A binder for this site has to cover a long, largely hydrophobic helix while accommodating the charged and polar groups around it, and any of those it buries will need a partner. The target is a DUF4893 domain-containing protein from Alphaproteobacteria, possibly one domain of it, and the binder is a 70-residue minibinder with two helices joined by a loop. No binding measurements enter this account, and every structure and effect is a prediction.

Target sequence: MNLIKFYLALFIISLSLSKLAFATEDFLDYKLDIIVNTDNDISKKNVAEDEIIKGTLFGKIKNTSYKAFKETTLECDLLGRSYKGRGFSCGFAVVEDLNGLCYFNNSNSKDILITSWKCSTTAGLDGDAYCKGKLSIIQGFGKFAGVLGFGEIEMPLAKTLISNKQSYPMRLTMKIKYPSNIKKN

Starting binder: SMKRMIRMAIRLAKALLRIAKEALKRKRQYKREYADEMTEEFREKLDEREEVLKEVIEELEMAIEILESL

Co-folded model of the target and the binder:
Amino acid sequence: MNLIKFYLALFIISLSLSKLAFATEDFLDYKLDIIVNTDNDISKKNVAEDEIIKGTLFGKIKNTSYKAFKETTLECDLLGRSYKGRGFSCGFAVVEDLNGLCYFNNSNSKDILITSWKCSTTAGLDGDAYCKGKLSIIQGFGKFAGVLGFGEIEMPLAKTLISNKQSYPMRLTMKIKYPSNIKKN
Amino acid sequence: SMKRMIRMAIRLAKALLRIAKEALKRKRQYKREYADEMTEEFREKLDEREEVLKEVIEELEMAIEILESL
Repeated sequence: MNLIKFYLALFIISLSLSKLAFATEDFLDYKLDIIVNTDNDISKKNVAEDEIIKGTLFGKIKNTSYKAFKETTLECDLLGRSYKGRGFSCGFAVVEDLNGLCYFNNSNSKDILITSWKCSTTAGLDGDAYCKGKLSIIQGFGKFAGVLGFGEIEMPLAKTLISNKQSYPMRLTMKIKYPSNIKKN
Repeated sequence: SMKRMIRMAIRLAKALLRIAKEALKRKRQYKREYADEMTEEFREKLDEREEVLKEVIEELEMAIEILESL
């Protein structure tokens, strides 16, 4: 009988199913490494034992293989809370929860990508503090018109909180889906 | 029964084949519509996924041929 042929066909079908799942995902992956700066644009206000943080992070993306993000400036609004002495884990005296909007502008200023972002203090594998979290695409303009997407943000805090006159590495990963205009008549 | 299992497997493979063919059509149209807005690296990733879809279509057509020979 043809049991071997039947099981071969099922094996082919199962292999095809995993390939189909990979290939039907329309999101494209981006990995960006950015240096952001807080040059005199952070304010802090004490509220009981905590701090409310407001400000802006600025950066420029220069060295990327992604044409979409070449010579792109980044401006992220920043709002957050710092929790003194109430953090858990690995010896952190302060825990920060940060969030805001990020605006990605390329050099012609017509191609704009707006995302939300948030991160919270967490321990890295090296024992250092990192602000890790998520971002989501809110809206795009120009070449980003109609895009959808989401991602992750990681920003090493080292030994300091977000403060003025500091530079922070920021690692972003994003999955971006570009729209399709296939319509039925 | 074995015959019923073969018929169910053929139905599944044909459904996946239809999905794969439609996905290939959509990716080709997407690449054409956004060609001027893509980097070369981005386009290469789309081309890779298109090639995987072509492989899936060939594999599913082979699996259907095998099953129909039983």

In the starting model, both binder helices lie along the target's N-terminal helix, from around F6 to A23. Each round tests one or more substitutions on the current lead, initially the starting binder.

With R49Y included, the binder is predicted to track the current lead closely. The arginine in helix 2 packs on target F22 and A23 and hydrogen bonds to the E25 backbone. Tyrosine keeps the packing and bonds to target K177 instead. The pose shifts, bringing binder Y34 onto target F150 but taking binder F42 off target L28, and the gains and losses may cancel.

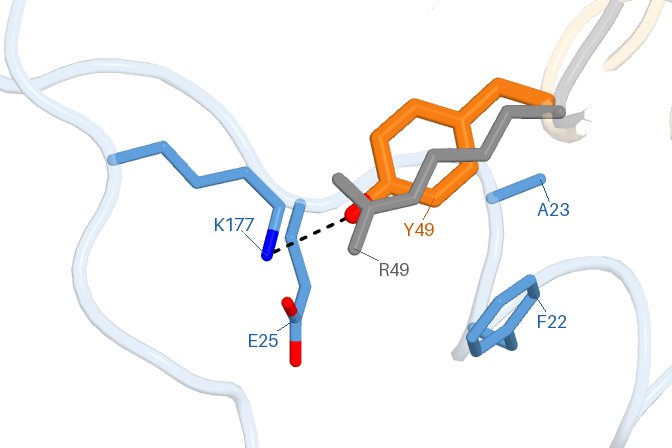
R49Y near target F22, A23, E25 and K177, with the old binder overlaid on the new pose, the old side chain gray, the new one orange and target residues blue. Dashes in these pictures mark polar contacts in a single prediction; a bond that most other predictions lack is treated as absent in the text.

When Y30W is introduced into helix 1, predicted binding is essentially unchanged. The larger ring rests on target F27 in place of Y178 and P179, apparently trading one hydrophobic contact for another.

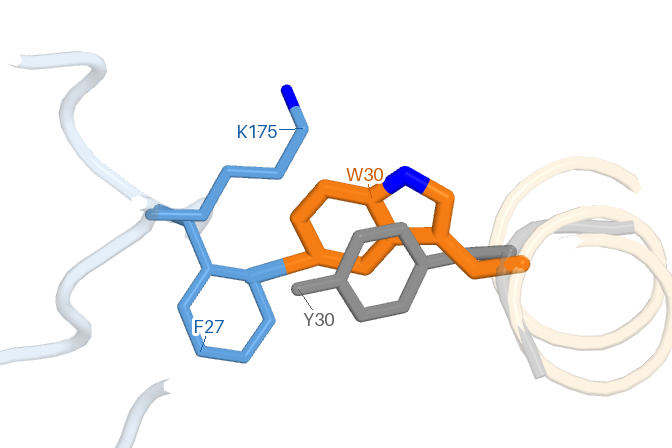
Y30W near target F27 and K175, with the old binder overlaid on the new pose.

The E37S variant is compared with the current lead, and its modeled binding is judged equivalent. This loop glutamate only grazes target K143, and serine only brushes K134, L135 and S136, so little seems to be at stake in this pose.

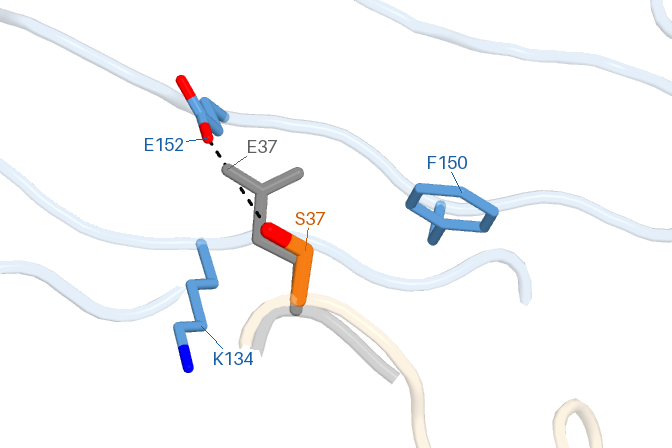
E37S near target K134, F150 and E152, with the old binder overlaid on the new pose.

The next model combines M2F, F42T and R49Y, which appear to enhance predicted binding. At the start of helix 1, phenylalanine adds target N2 and L3 to the methionine's contact with F6. In helix 2, position 42 leaves target L28 and Y178 for F150, while Y49 packs on target F22 and A23 and hydrogen bonds to E25. The pose shifts, placing binder Y30 against target F150 and K175, and binder Y34 against target K134. R49Y alone was neutral, and no single substitution can be credited. All three are carried forward.

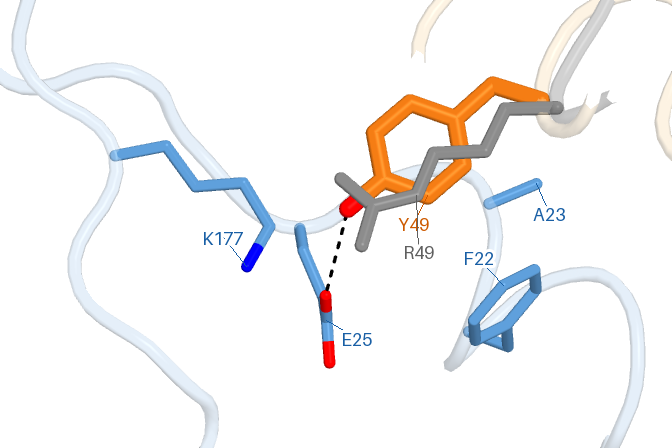
R49Y near target F22, A23, E25 and K177, with the old binder overlaid on the new pose.

With E41W, L60M and I66L in helix 2, the binder is expected to underperform the current lead. Tryptophan makes only glancing contact with target V147 and L148, where glutamate packed on L148. M60 exchanges target S16 for I12, and L66 loses target K5. Binder Y49 also loses its hydrogen bond to target E25. The cost cannot be assigned to any one substitution.

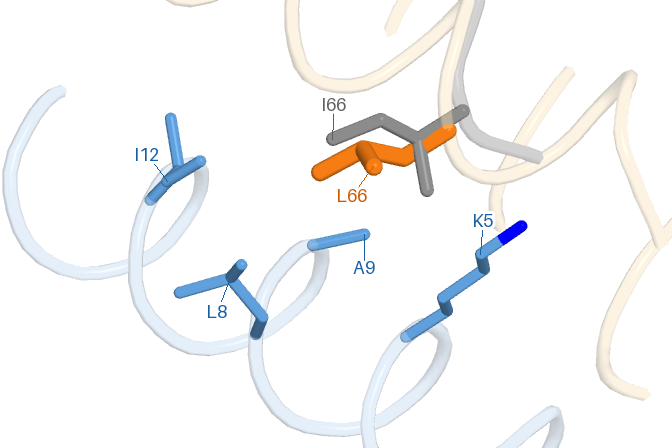
I66L near target K5, L8, A9 and I12.

When Y30F is introduced, predicted binding is weakened. The ring keeps target F150 but moves from K175 to F27, and binder Y34 comes away from target K134, G151 and E152. The hydroxyl may help seat this end of helix 1 in the present pose, although tryptophan was tolerated in the starting binder.

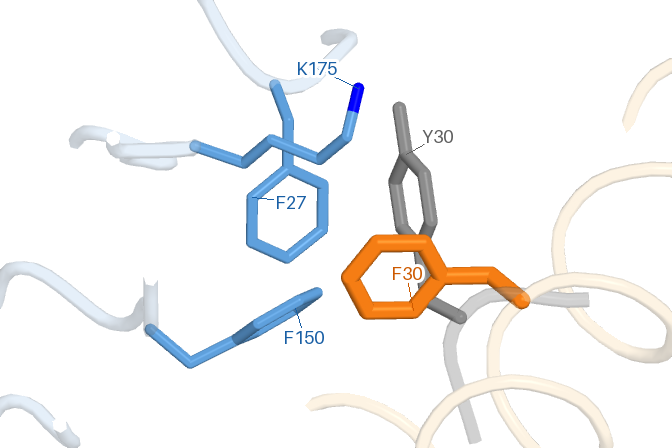
Y30F near target F27, F150 and K175.

Set against the current lead, the E41R variant is predicted to bind better. Arginine keeps the packing on target L148 and adds a hydrogen bond to the V147 backbone. Unlike glutamate, it can donate to a backbone carbonyl, which plausibly explains the gain. Binder K27 also forms a salt bridge with target D26, and binder T42 packs on target F27. E41R is kept.

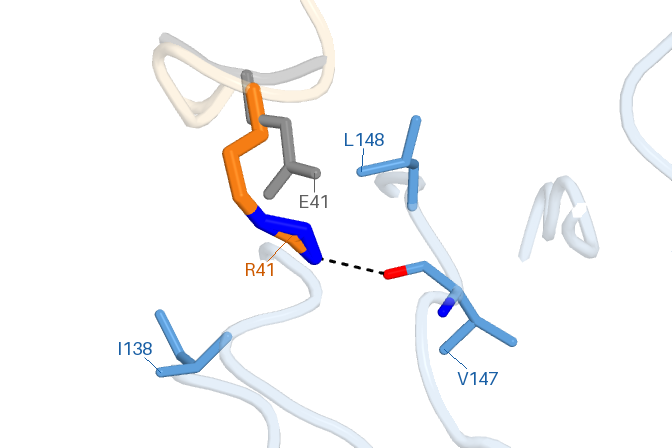
E41R near target I138, V147 and L148.

Modeled next is R41Y, which appears to impair predicted binding severely. Tyrosine still packs on target L148, but the V147 hydrogen bond disappears. So do binder T42's bond to the target G149 backbone and binder K27's salt bridge with target D26. A rigid ring seems a poor replacement for a flexible donor here.

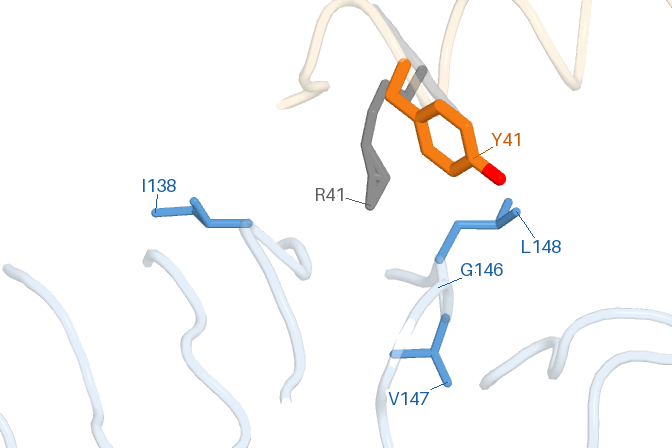
R41Y near target I138, G146, V147 and L148.

With Y49V included, the binder is predicted to fall far below the current lead. Tyrosine spans target F22, A23 and K177 and hydrogen bonds to E25, whereas valine reaches only A23. Binder E48 also loses target F22. The short, branched side chain probably leaves this patch underfilled.

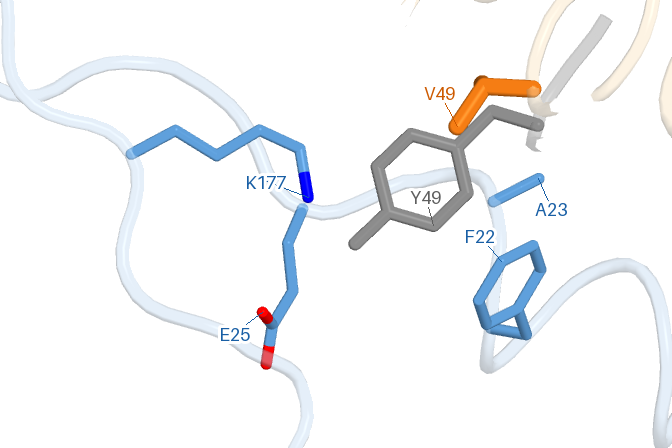
Y49V near target F22, A23, E25 and K177.

When Y30I, Y49H and V52I are introduced together, predicted binding is greatly weakened. I30 keeps target F150 but loses F27 and K175. H49 retains only target A23, while I52 meets the same target K19, F22 and A23 as valine did. The shrunken footprint at 49 recalls Y49V, though the substitution at 30 may contribute too.

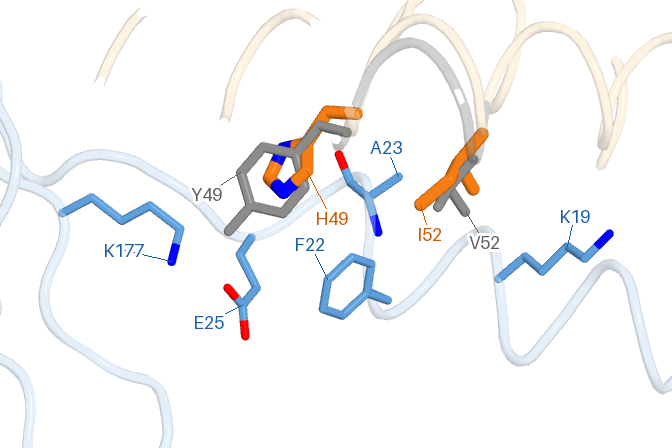
Y49H and V52I near target K19, F22, A23, E25 and K177.

The variant carrying L16V, Y30H and Y49P is judged far worse in computed binding. In helix 1, V16 keeps target L17 but loses L20, and H30 keeps only target F27. P49 touches just target A23, and proline, lacking a backbone NH, may also strain helix 2. Every substituted position loses contact, so the cause may be shared.

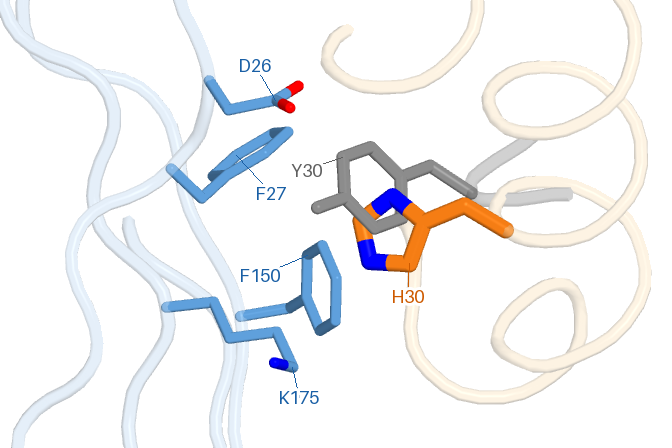
Y30H near target D26, F27, F150 and K175.

The model in this round carries Y49M, which appears to leave predicted binding unaffected. Methionine gives up the hydrogen bond to target E25 but packs on F22, A23, E25 and K177. This suggests that reach across the patch matters more than aromaticity or that bond. The current lead keeps Y49.

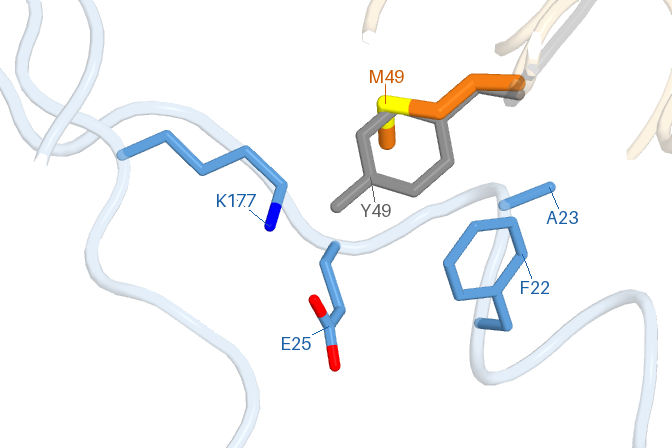
Y49M near target F22, A23, E25 and K177.

With L12I, E48A and E59S included, the binder is expected to be weaker than the current lead. Binder position 12 loses a marginal contact with target I13, and alanine at 48 no longer reaches target F22. Serine at 59 gives up the glutamate's hydrogen bond to target S16 and its salt bridge with target K19. Those polar losses are a plausible cause, but are not tested separately.

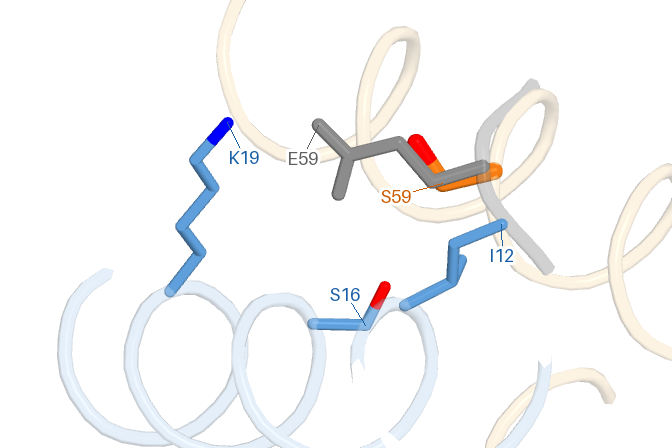
E59S near target I12, S16 and K19.

When Y34H, R41M and A63L are introduced, predicted binding drops sharply, and the model cannot place the binder reliably. Only the old contacts are informative. Binder Y34 packs on target K134, F150, G151 and E152 and hydrogen bonds to E152, and R41 makes a bond to the target backbone that methionine's side chain cannot reproduce. Binder A63 sits against target A9, I12 and I13, where leucine might be too bulky.

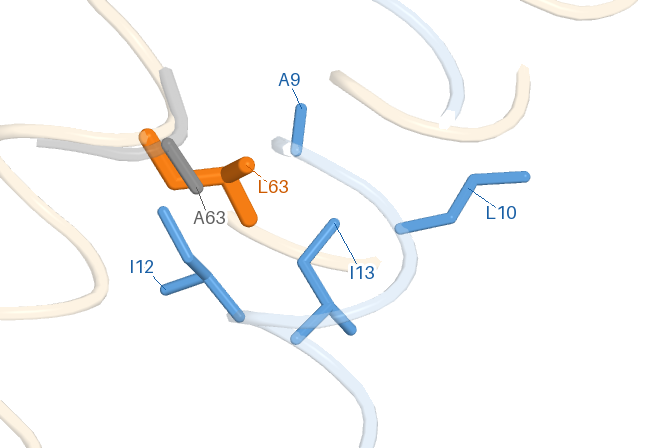
A63L near target A9, L10, I12 and I13, with the variant overlaid on the earlier design's pose.

The E37S variant is compared again, now against a changed lead, and its predicted binding is judged better. Here the glutamate forms a salt bridge with target K118. Serine loses it but keeps the packing on target K134 and the backbone hydrogen bond to S136, while binder R41 gains a bond to the target I138 backbone. A smaller residue may let the loop settle, though the contacts do not clearly explain the gain. The same substitution was neutral in the starting binder, so context seems to matter. E37S is carried forward.

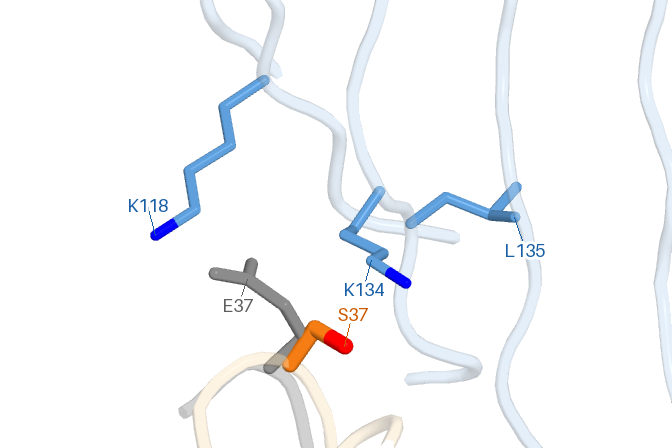
E37S near target K118, K134 and L135.

Modeled in this case is M5I, which appears to make little difference to predicted binding. Both side chains pack on target F6 from helix 1, suggesting that either hydrophobic shape serves. M5 stays.

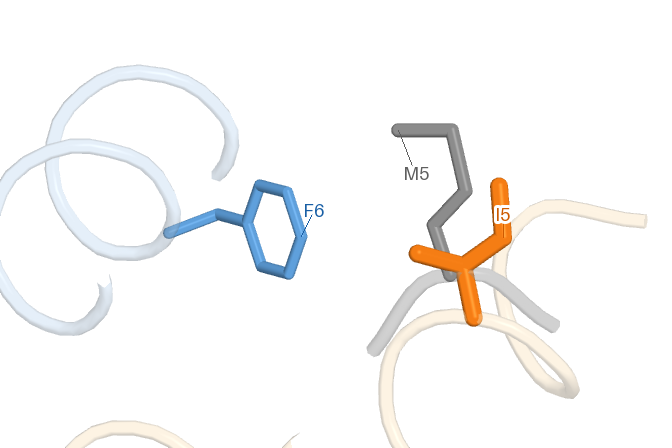
M5I beside target F6.

With L70P included, the binder is predicted to stay level with the current lead. The terminal leucine packs on target N2, K5 and F6, whereas proline only skims target M1. Binder F2 and I6 pick up contact with M1, which may compensate. L70 stays.

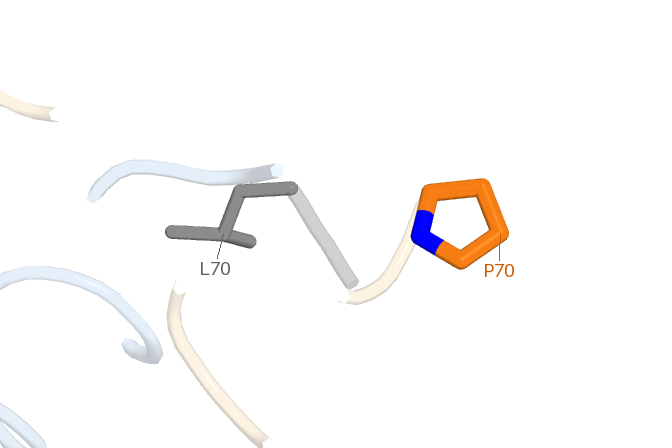
L70P with the old binder overlaid on the new pose and no target residue close enough to draw.

The best design overall carries M2F, E37S, E41R, F42T and R49Y. It is predicted to bind far better than the starting binder, and its interface is modeled with confidence.

Final binder: SFKRMIRMAIRLAKALLRIAKEALKRKRQYKREYADSMTERTREKLDEYEEVLKEVIEELEMAIEILESL

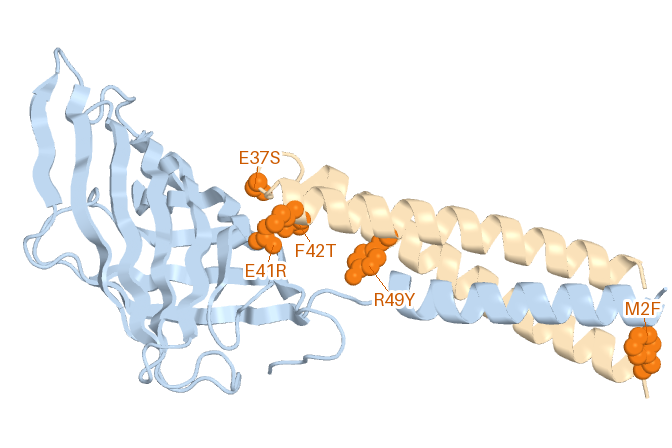
The final complex, with the target pale blue, the binder pale orange and side chains that differ from the start as orange spheres.

The predictions favor a hydrophobic face along the target's N-terminal helix. Binder F2, M5, I6 and L67 gather around target F6, while binder L16, V56, L60 and A63 cover the stretch from target A9 to L20. Binder E55 and E59 pair with target K19, though most of these positions were never varied alone. Position 49 appears to need a side chain that reaches past target A23 to F22, as tyrosine and methionine do.

At the target's strands, the models favor binder Y30 and Y34 against F150, a small serine at 37, and the long donor R41 lying on target L148 and bonding to nearby backbone. Binder T39 and T42 add hydrogen bonds at target S136 and G149. The predictions argue against a short side chain at 49, tyrosine at 41 and removal of the Y30 hydroxyl. Less certainly, since these were tried only in combination, they also discourage trimming E59, replacing Y34 or enlarging A63.